Biochemist: Which surface of the DUF7662 domain-containing protein from Bradyrhizobium does this 91-residue minibinder cover? Here are the starting sequences.

Target: MSFRKSIYEPLHQRLLSARGQIVRLTFTEMDEILGRKLPASAHKFTAWWSNESFMKAGHTQAWAWMNAGFRAHASIKNHAVEFRRA

Binder: MEEYENLSEEELEAYVDKLVEGNSEMYFKMMLEAYEKGGGSEEHTEEVKADIKEFLKGELEYAPISPEQKREVVRRTKERVLRRLRRAMAQ

Computed backbone of the complex, before any changes:
């Protein structure tokens, strides 16, 4: 069941279209890609950005980047995230 | 986009269970991080619970389950996280 829609689908598509090894995005750029604000948890906790197994339901943000072939490396201090090809 | 594959009642219940499991693990990690940063502050922990509730509304926005099932996911996720946190703090 890989057909579940989530609010992170625009990020998934953006990363699928990327050509480089690294995609660097500010949290503001993330908001623009998603068409909505990141949740408060994304600004507060590194756990929100963890690269957990995508086999579990939920954690749909991680599914979006990991299933596009990337791992997230966020800096809450710098309000930015770096997606690196796994 | 608004259409999902037809799921049986058993498949829908299994999906709800998996949502509870997956969301519980992520929120337990966030609660633990908040607890450590707040020095064990219960007030700080309560603020994070509110963030978790709002986050789950976003996670469930496109979920192909009933409003009742969405409420159940929220309730069961919160209960499981609190149970795990209490167990962890008792050690």

Structural biologist: It covers a patch of helices and loops around the target's Phe45 and Trp48, extending to Ile7 and Thr60, mainly with its own first two helices. Every structure and binding effect here is computed, and none is measured.

Biochemist: What does the binder mutant with Tyr4 to Leu, Asn23 to Leu and Glu33 to Gln do?

Structural biologist: It is predicted to bind worse. Glu33 rests on the target's Phe45 and hydrogen-bonds to Thr46 and the backbone of Thr46 and Ala47; Gln keeps only the Ala47 bond. That may explain the loss, though both leucines also give up glancing contacts.

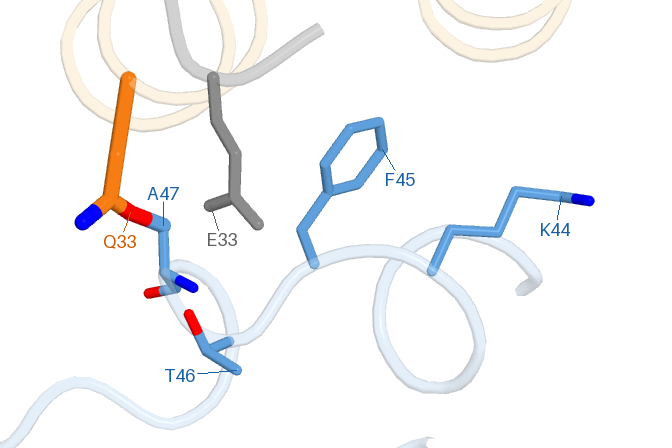
Glu33 to Gln beside the target's Lys44 to Ala47, with the old side chain gray, the new orange and the target blue. Dashes in these pictures mark polar contacts in a single prediction; the text follows the consensus of the predictions, so the two can differ.

Biochemist: And Glu33 to Trp alone?

Structural biologist: That is a large predicted loss, with no reliable placement of the binder. A carboxylate can accept several hydrogen bonds, which a bulky indole presumably cannot replace.

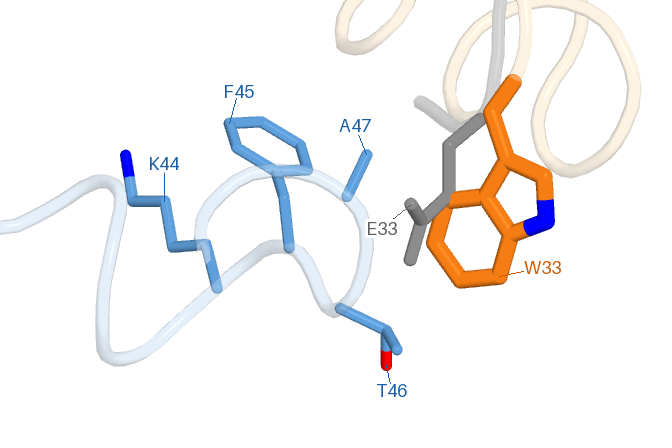
Glu33 to Trp near the target's Phe45, Thr46 and Ala47.

Biochemist: What about Asp51 to Leu, in the second helix?

Structural biologist: It is expected to hurt badly. Asp51 forms a salt bridge with the target's Lys44, whereas the mutant has no dependable pose. Leu removes the charge, but its bulk may be the trouble.

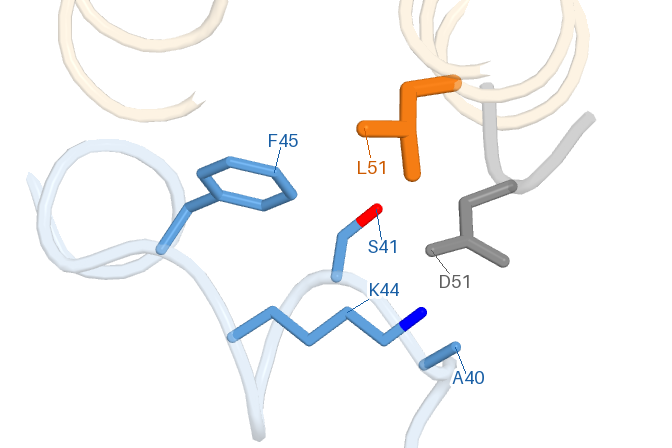
Asp51 to Leu near the target's Ser41, Lys44 and Phe45.

Biochemist: Tyr15 to Trp with Met26 to Lys?

Structural biologist: Predicted binding is far weaker, and the pose is uncertain. Tyr15 has no steady contact, while Met26 lies against the target's His59 and Gln61. Burying a charge there could be costly, but either substitution may be responsible.

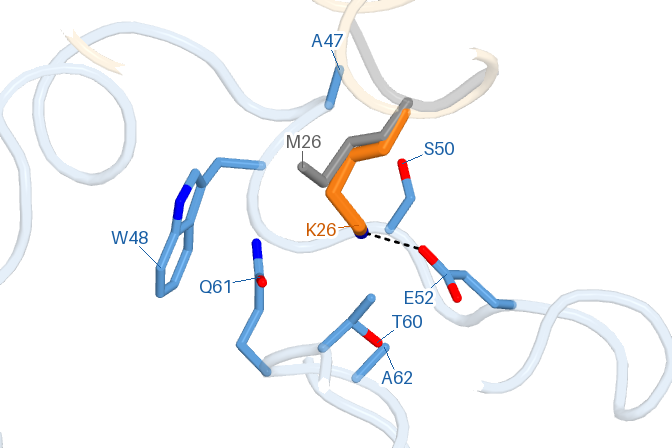
Met26 to Lys near the target's Trp48, Glu52 and Gln61.

Biochemist: How does Tyr15 to Phe fare?

Structural biologist: It is predicted to improve binding, and becomes the current lead. Without its hydroxyl, the ring settles against the target's Met1 and Phe3, plausibly suiting those nonpolar neighbors. The binder's Asn23 and Asp51 also gain hydrogen bonds, to the target's His59 backbone and Ser41 respectively.

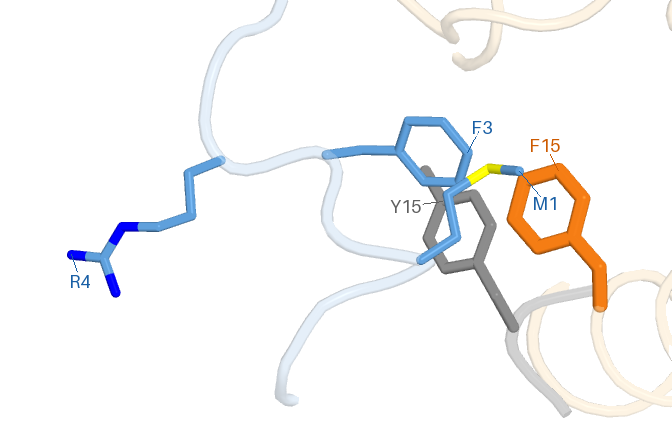
Tyr15 to Phe beside the target's Met1, Phe3 and Arg4.

Biochemist: Take that lead with Met26 to Ala, Glu47 to Arg and Phe55 to Met.

Structural biologist: The predicted loss is large, and no convincing complex emerges. Met26 and Phe55 both press on the target's Trp48, so smaller side chains may leave a gap. Arg47 could also repel the target's Lys44, which Glu47 grazes.

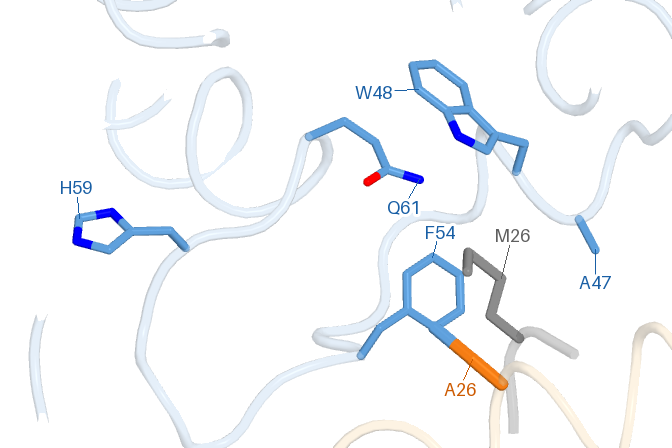
Met26 to Ala near the target's Trp48, His59 and Gln61.

Biochemist: What about Asp51 to Ala, Gly58 to Ile and Glu59 to Gln?

Structural biologist: Together they give a predicted gain and are carried forward. Gly58 only brushes the target's Ile7, but Ile reaches Ile7, Tyr8 and Pro39. Ala51 trades a hydrogen bond with the target's Ser41 for contact with Phe45. Gln59 bonds to the target's Ala57 backbone in place of His59 and Thr60. Added nonpolar packing is a likely reason, though no substitution can take sole credit.

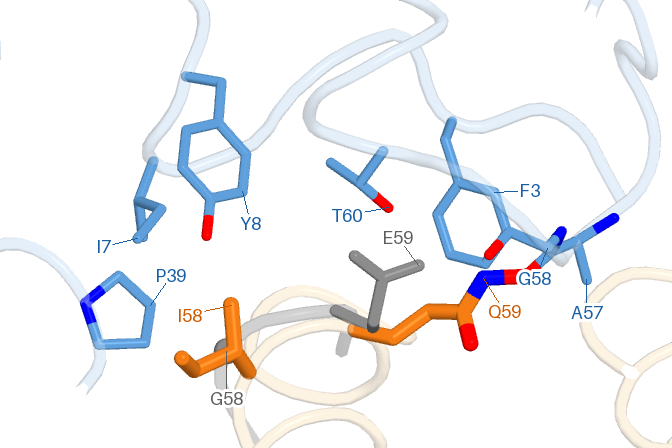
Glu59 to Gln and Gly58 to Ile among the target's Ile7, Tyr8, Pro39, Ala57 and Thr60.

Biochemist: Glu33 to Arg, Val48 to Tyr and Ala51 to Ile?

Structural biologist: These are predicted to impair binding severely, leaving the binder's position unresolved. All three original residues touch the target's Phe45. Larger replacements may crowd it, and Arg cannot accept hydrogen bonds as Glu does.

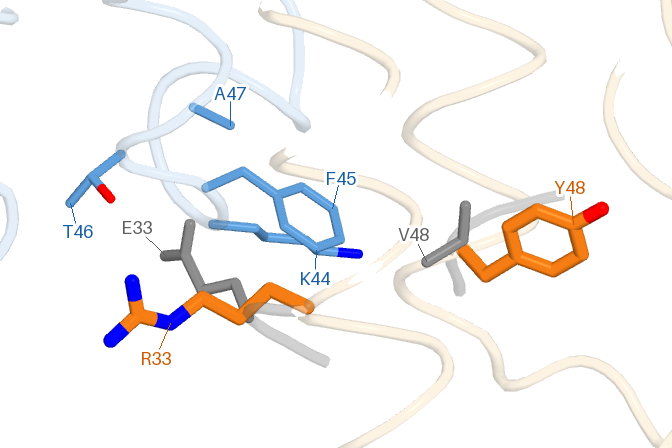
Glu33 to Arg and Val48 to Tyr, overlaid on the lead's pose near the target's Phe45 and Thr46.

Biochemist: Phe15 to Ile with Leu19 to Pro?

Structural biologist: This mutant is predicted to bind much worse and has no trustworthy pose. Phe15 leans on the target's Met1, and Leu19 skims Ala57. Proline may disrupt the binder's first helix, though losing the ring could matter too.

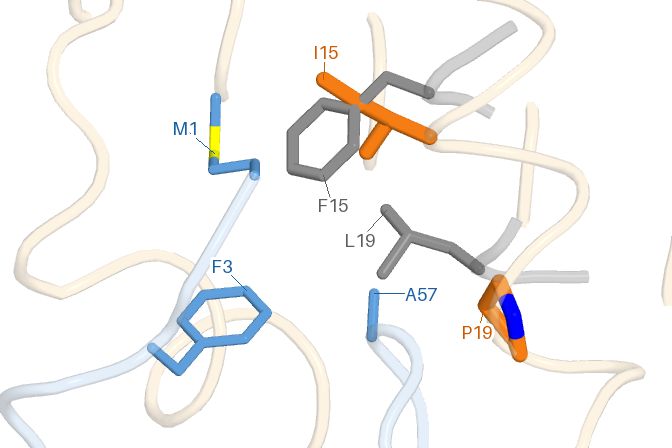
Phe15 to Ile and Leu19 to Pro, overlaid on the lead's pose near the target's Met1, Phe3 and Ala57.

Biochemist: Lys29 to Arg with Lys37 to Gln?

Structural biologist: Predicted binding is about the same, so the current lead stays. Arg29 turns a light touch on the target's Ser50 into a hydrogen bond, while Gln37 drops a bond to the target's Lys44 backbone. Some packing on Trp48 and Phe45 also goes, so the effects may cancel.

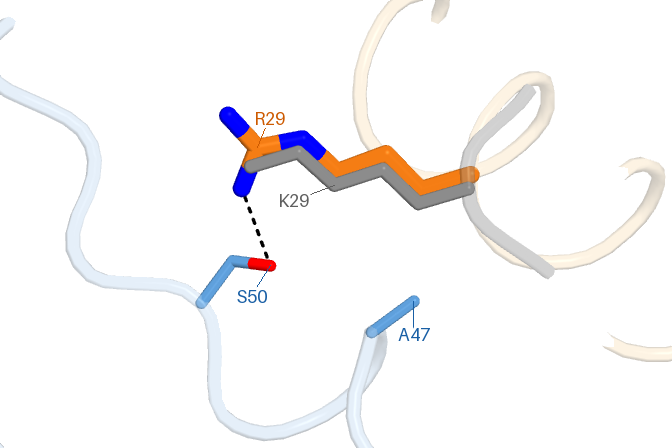
Lys29 to Arg beside the target's Ala47 and Ser50.

Biochemist: Lys18 to Gln and Met26 to Glu?

Structural biologist: They are expected to hurt greatly, and the complex cannot be placed with confidence. Lys18 hardly reaches the target, whereas Met26 sits on the target's Trp48. A carboxylate probably suits that ring poorly, although its effect is not isolated.

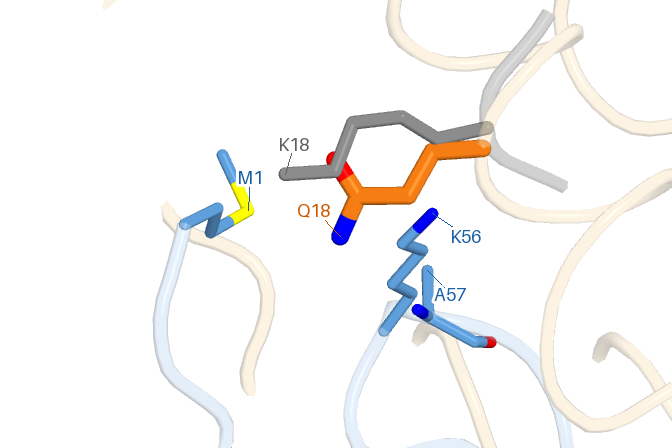
Lys18 to Gln, overlaid on the lead's pose near the target's Met1, Lys56 and Ala57.

Biochemist: Lys57 to Glu, with Arg84 to Leu in the third helix?

Structural biologist: The pair is predicted to improve binding and joins the current lead. Neither position contacts the target steadily, before or after. Elsewhere, the binder's Gln59 gains packing on the target's Thr60, while a few contacts go, including Phe15's with the target's Met1. The contacts do not explain this gain.

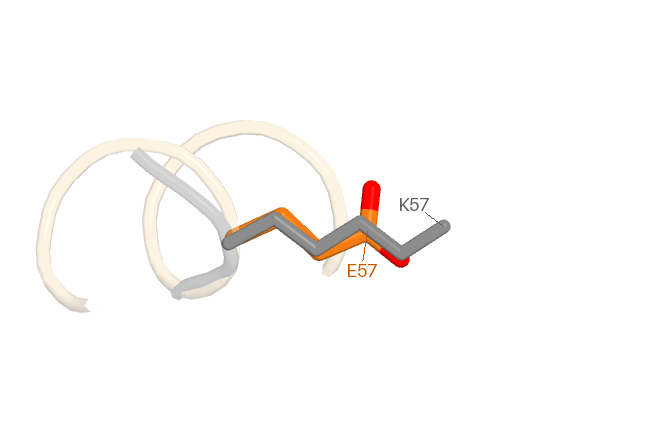
Lys57 to Glu, with no target residue close enough to draw.

Biochemist: Ala51 back to Asp, with Gln59 to Leu?

Structural biologist: Predicted binding is much weaker. Asp51 swaps packing on the target's Phe45 for the Lys44 salt bridge, and Leu59 leaves the target's Thr60 for Phe3 and Gly58. The binder shifts, losing packing on the target's Ala40, Thr46 and Ser53, which the new contacts apparently cannot offset.

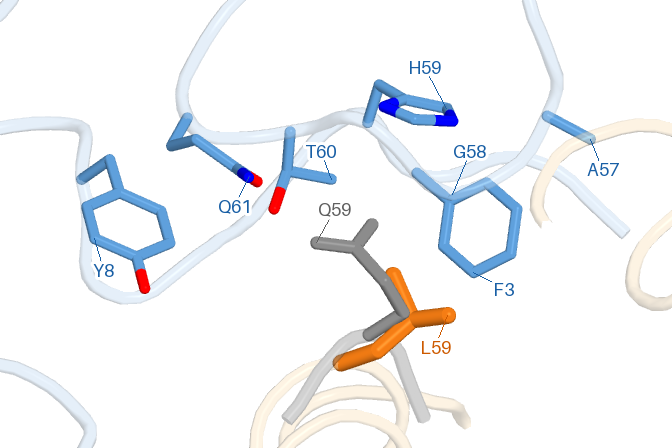
Gln59 to Leu near the target's Phe3, Gly58 and Thr60.

Biochemist: Lys29 to Arg, Ala34 to Gly and Glu47 to Ile?

Structural biologist: That brings a large predicted loss. Arg29 moves off the target's Ala47 into a salt bridge with Glu52, and Ile47 packs more closely on the target's Phe45. But the pose shifts, and the binder's Val48 and Met30 lose Phe45 and Ala47 respectively. Gly34, like Ala, has no steady contact, but may loosen the helix.

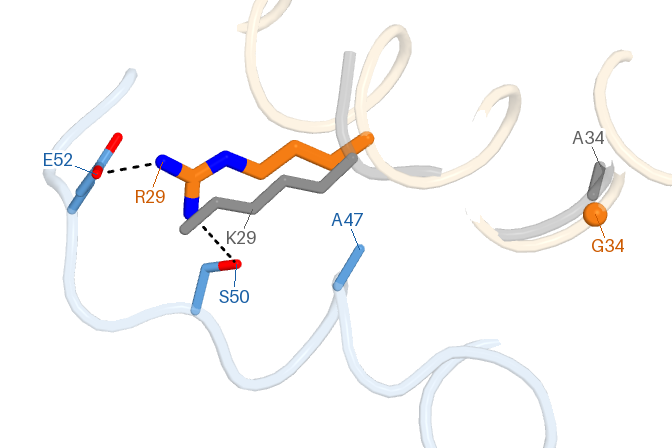
Lys29 to Arg and Ala34 to Gly, with the target's Ala47, Ser50 and Glu52.

Biochemist: Glu25 to Ala, Glu33 to Asn and Tyr62 to Trp?

Structural biologist: They are expected to hurt substantially, with no credible pose. Glu25 hydrogen-bonds to the target's Ser53, despite the like charge of Glu52 nearby, and Ala cannot. Asn may be too short for Glu33's bonds, and Trp may fit poorly where Tyr62 covers the target's Lys5, Ser6 and Ile7.

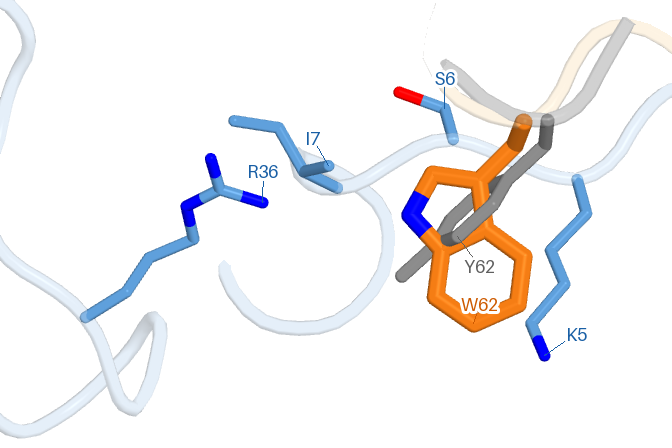
Tyr62 to Trp, overlaid on the lead's pose near the target's Lys5, Ser6, Ile7 and Arg36.

Biochemist: Glu21 to Asp with Glu33 to Ser?

Structural biologist: The mutant is predicted to bind far worse. Position 21 makes no lasting contact either way. Ser33 merely grazes the target's Phe45, the bonds to the Thr46 and Ala47 backbone vanish, and the binder shifts. Serine probably lacks the reach.

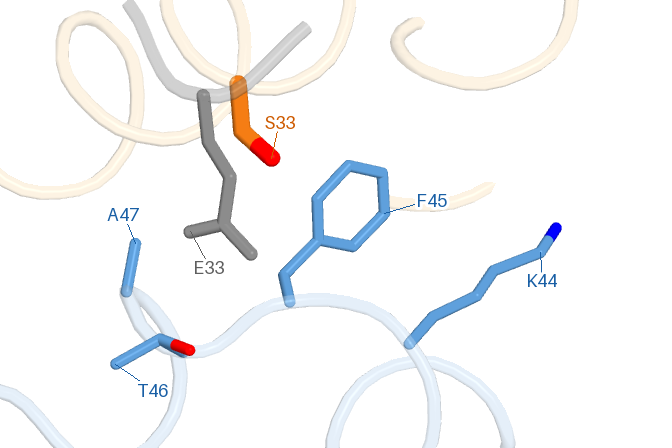
Glu33 to Ser near the target's Phe45, Thr46 and Ala47.

Biochemist: Gly22 to Ser, Ser24 to Leu and Pro64 to Asp?

Structural biologist: Predicted binding is essentially unchanged, and the current lead stands. Position 22 still only skims the target, Leu24 loses a faint touch on the target's Glu52, and position 64 stays clear. These sites seem peripheral.

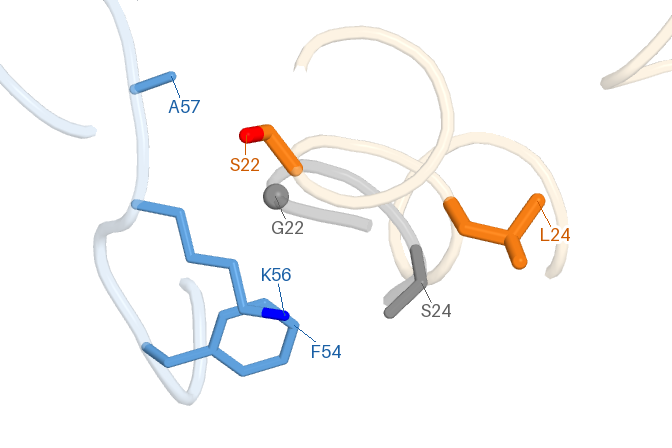
Gly22 to Ser and Ser24 to Leu, with the target's Phe54, Lys56 and Ala57.

Biochemist: Glu21 to Asp, Glu54 to Gln and Phe55 to Trp?

Structural biologist: These are predicted to impair binding sharply, and no clear pose remains. Glu21 makes no steady contact, but Glu54 hydrogen-bonds to the target's Ser41 and the backbone of Ala40 and Ser41, and Phe55 rests on the target's Thr60 and Gln61. An amide may weaken those bonds, or Trp may be too large.

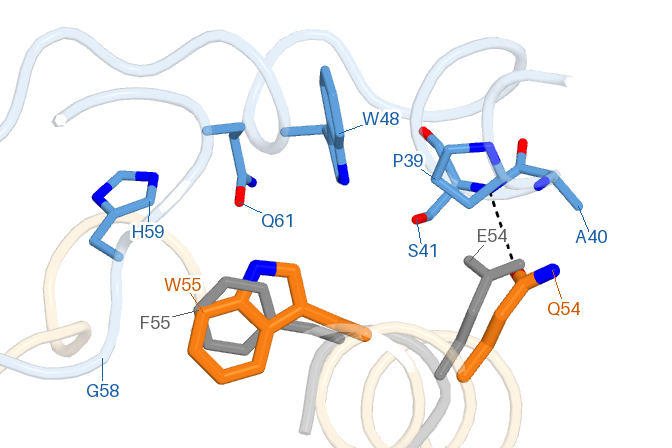
Glu54 to Gln and Phe55 to Trp near the target's Ala40, Ser41, Trp48 and Gln61.

Biochemist: Which design is best overall?

Structural biologist: The one carrying Tyr15 to Phe, Asp51 to Ala, Lys57 to Glu, Gly58 to Ile, Glu59 to Gln and Arg84 to Leu. It is predicted to bind far better than the start, with a confidently modelled interface.

Final binder: MEEYENLSEEELEAFVDKLVEGNSEMYFKMMLEAYEKGGGSEEHTEEVKAAIKEFLEIQLEYAPISPEQKREVVRRTKERVLRLLRRAMAQ

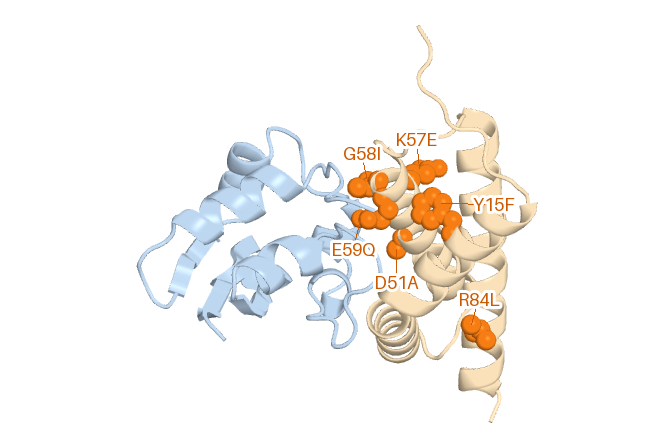
The final complex, with the target pale blue, the binder pale orange and side chains that differ from the start as orange spheres.

Biochemist: So what does this target want from a binder?

Structural biologist: The predictions favor a nonpolar center: the binder's Met26 and Met30 on the target's Trp48, and Met30, Val48 and a small Ala51 on the target's Phe45. Beside it, the binder's Ile58 and Tyr62 cover the patch around the target's Ile7, while Phe55 and Gln59 meet Thr60.

They also favor glutamates that reach the target's backbone: Glu33 at Thr46 and Ala47, Glu54 at Ala40 and Ser41, and Glu25 at Ser53. At the edge, the binder's Glu61 pairs with the target's Arg36.

Avoid replacing Glu33 or Met26, adding bulk at binder position 51, putting proline in the first helix, or gaining a salt bridge at the expense of packing. Most substitutions come in groups, so these preferences are largely inferred.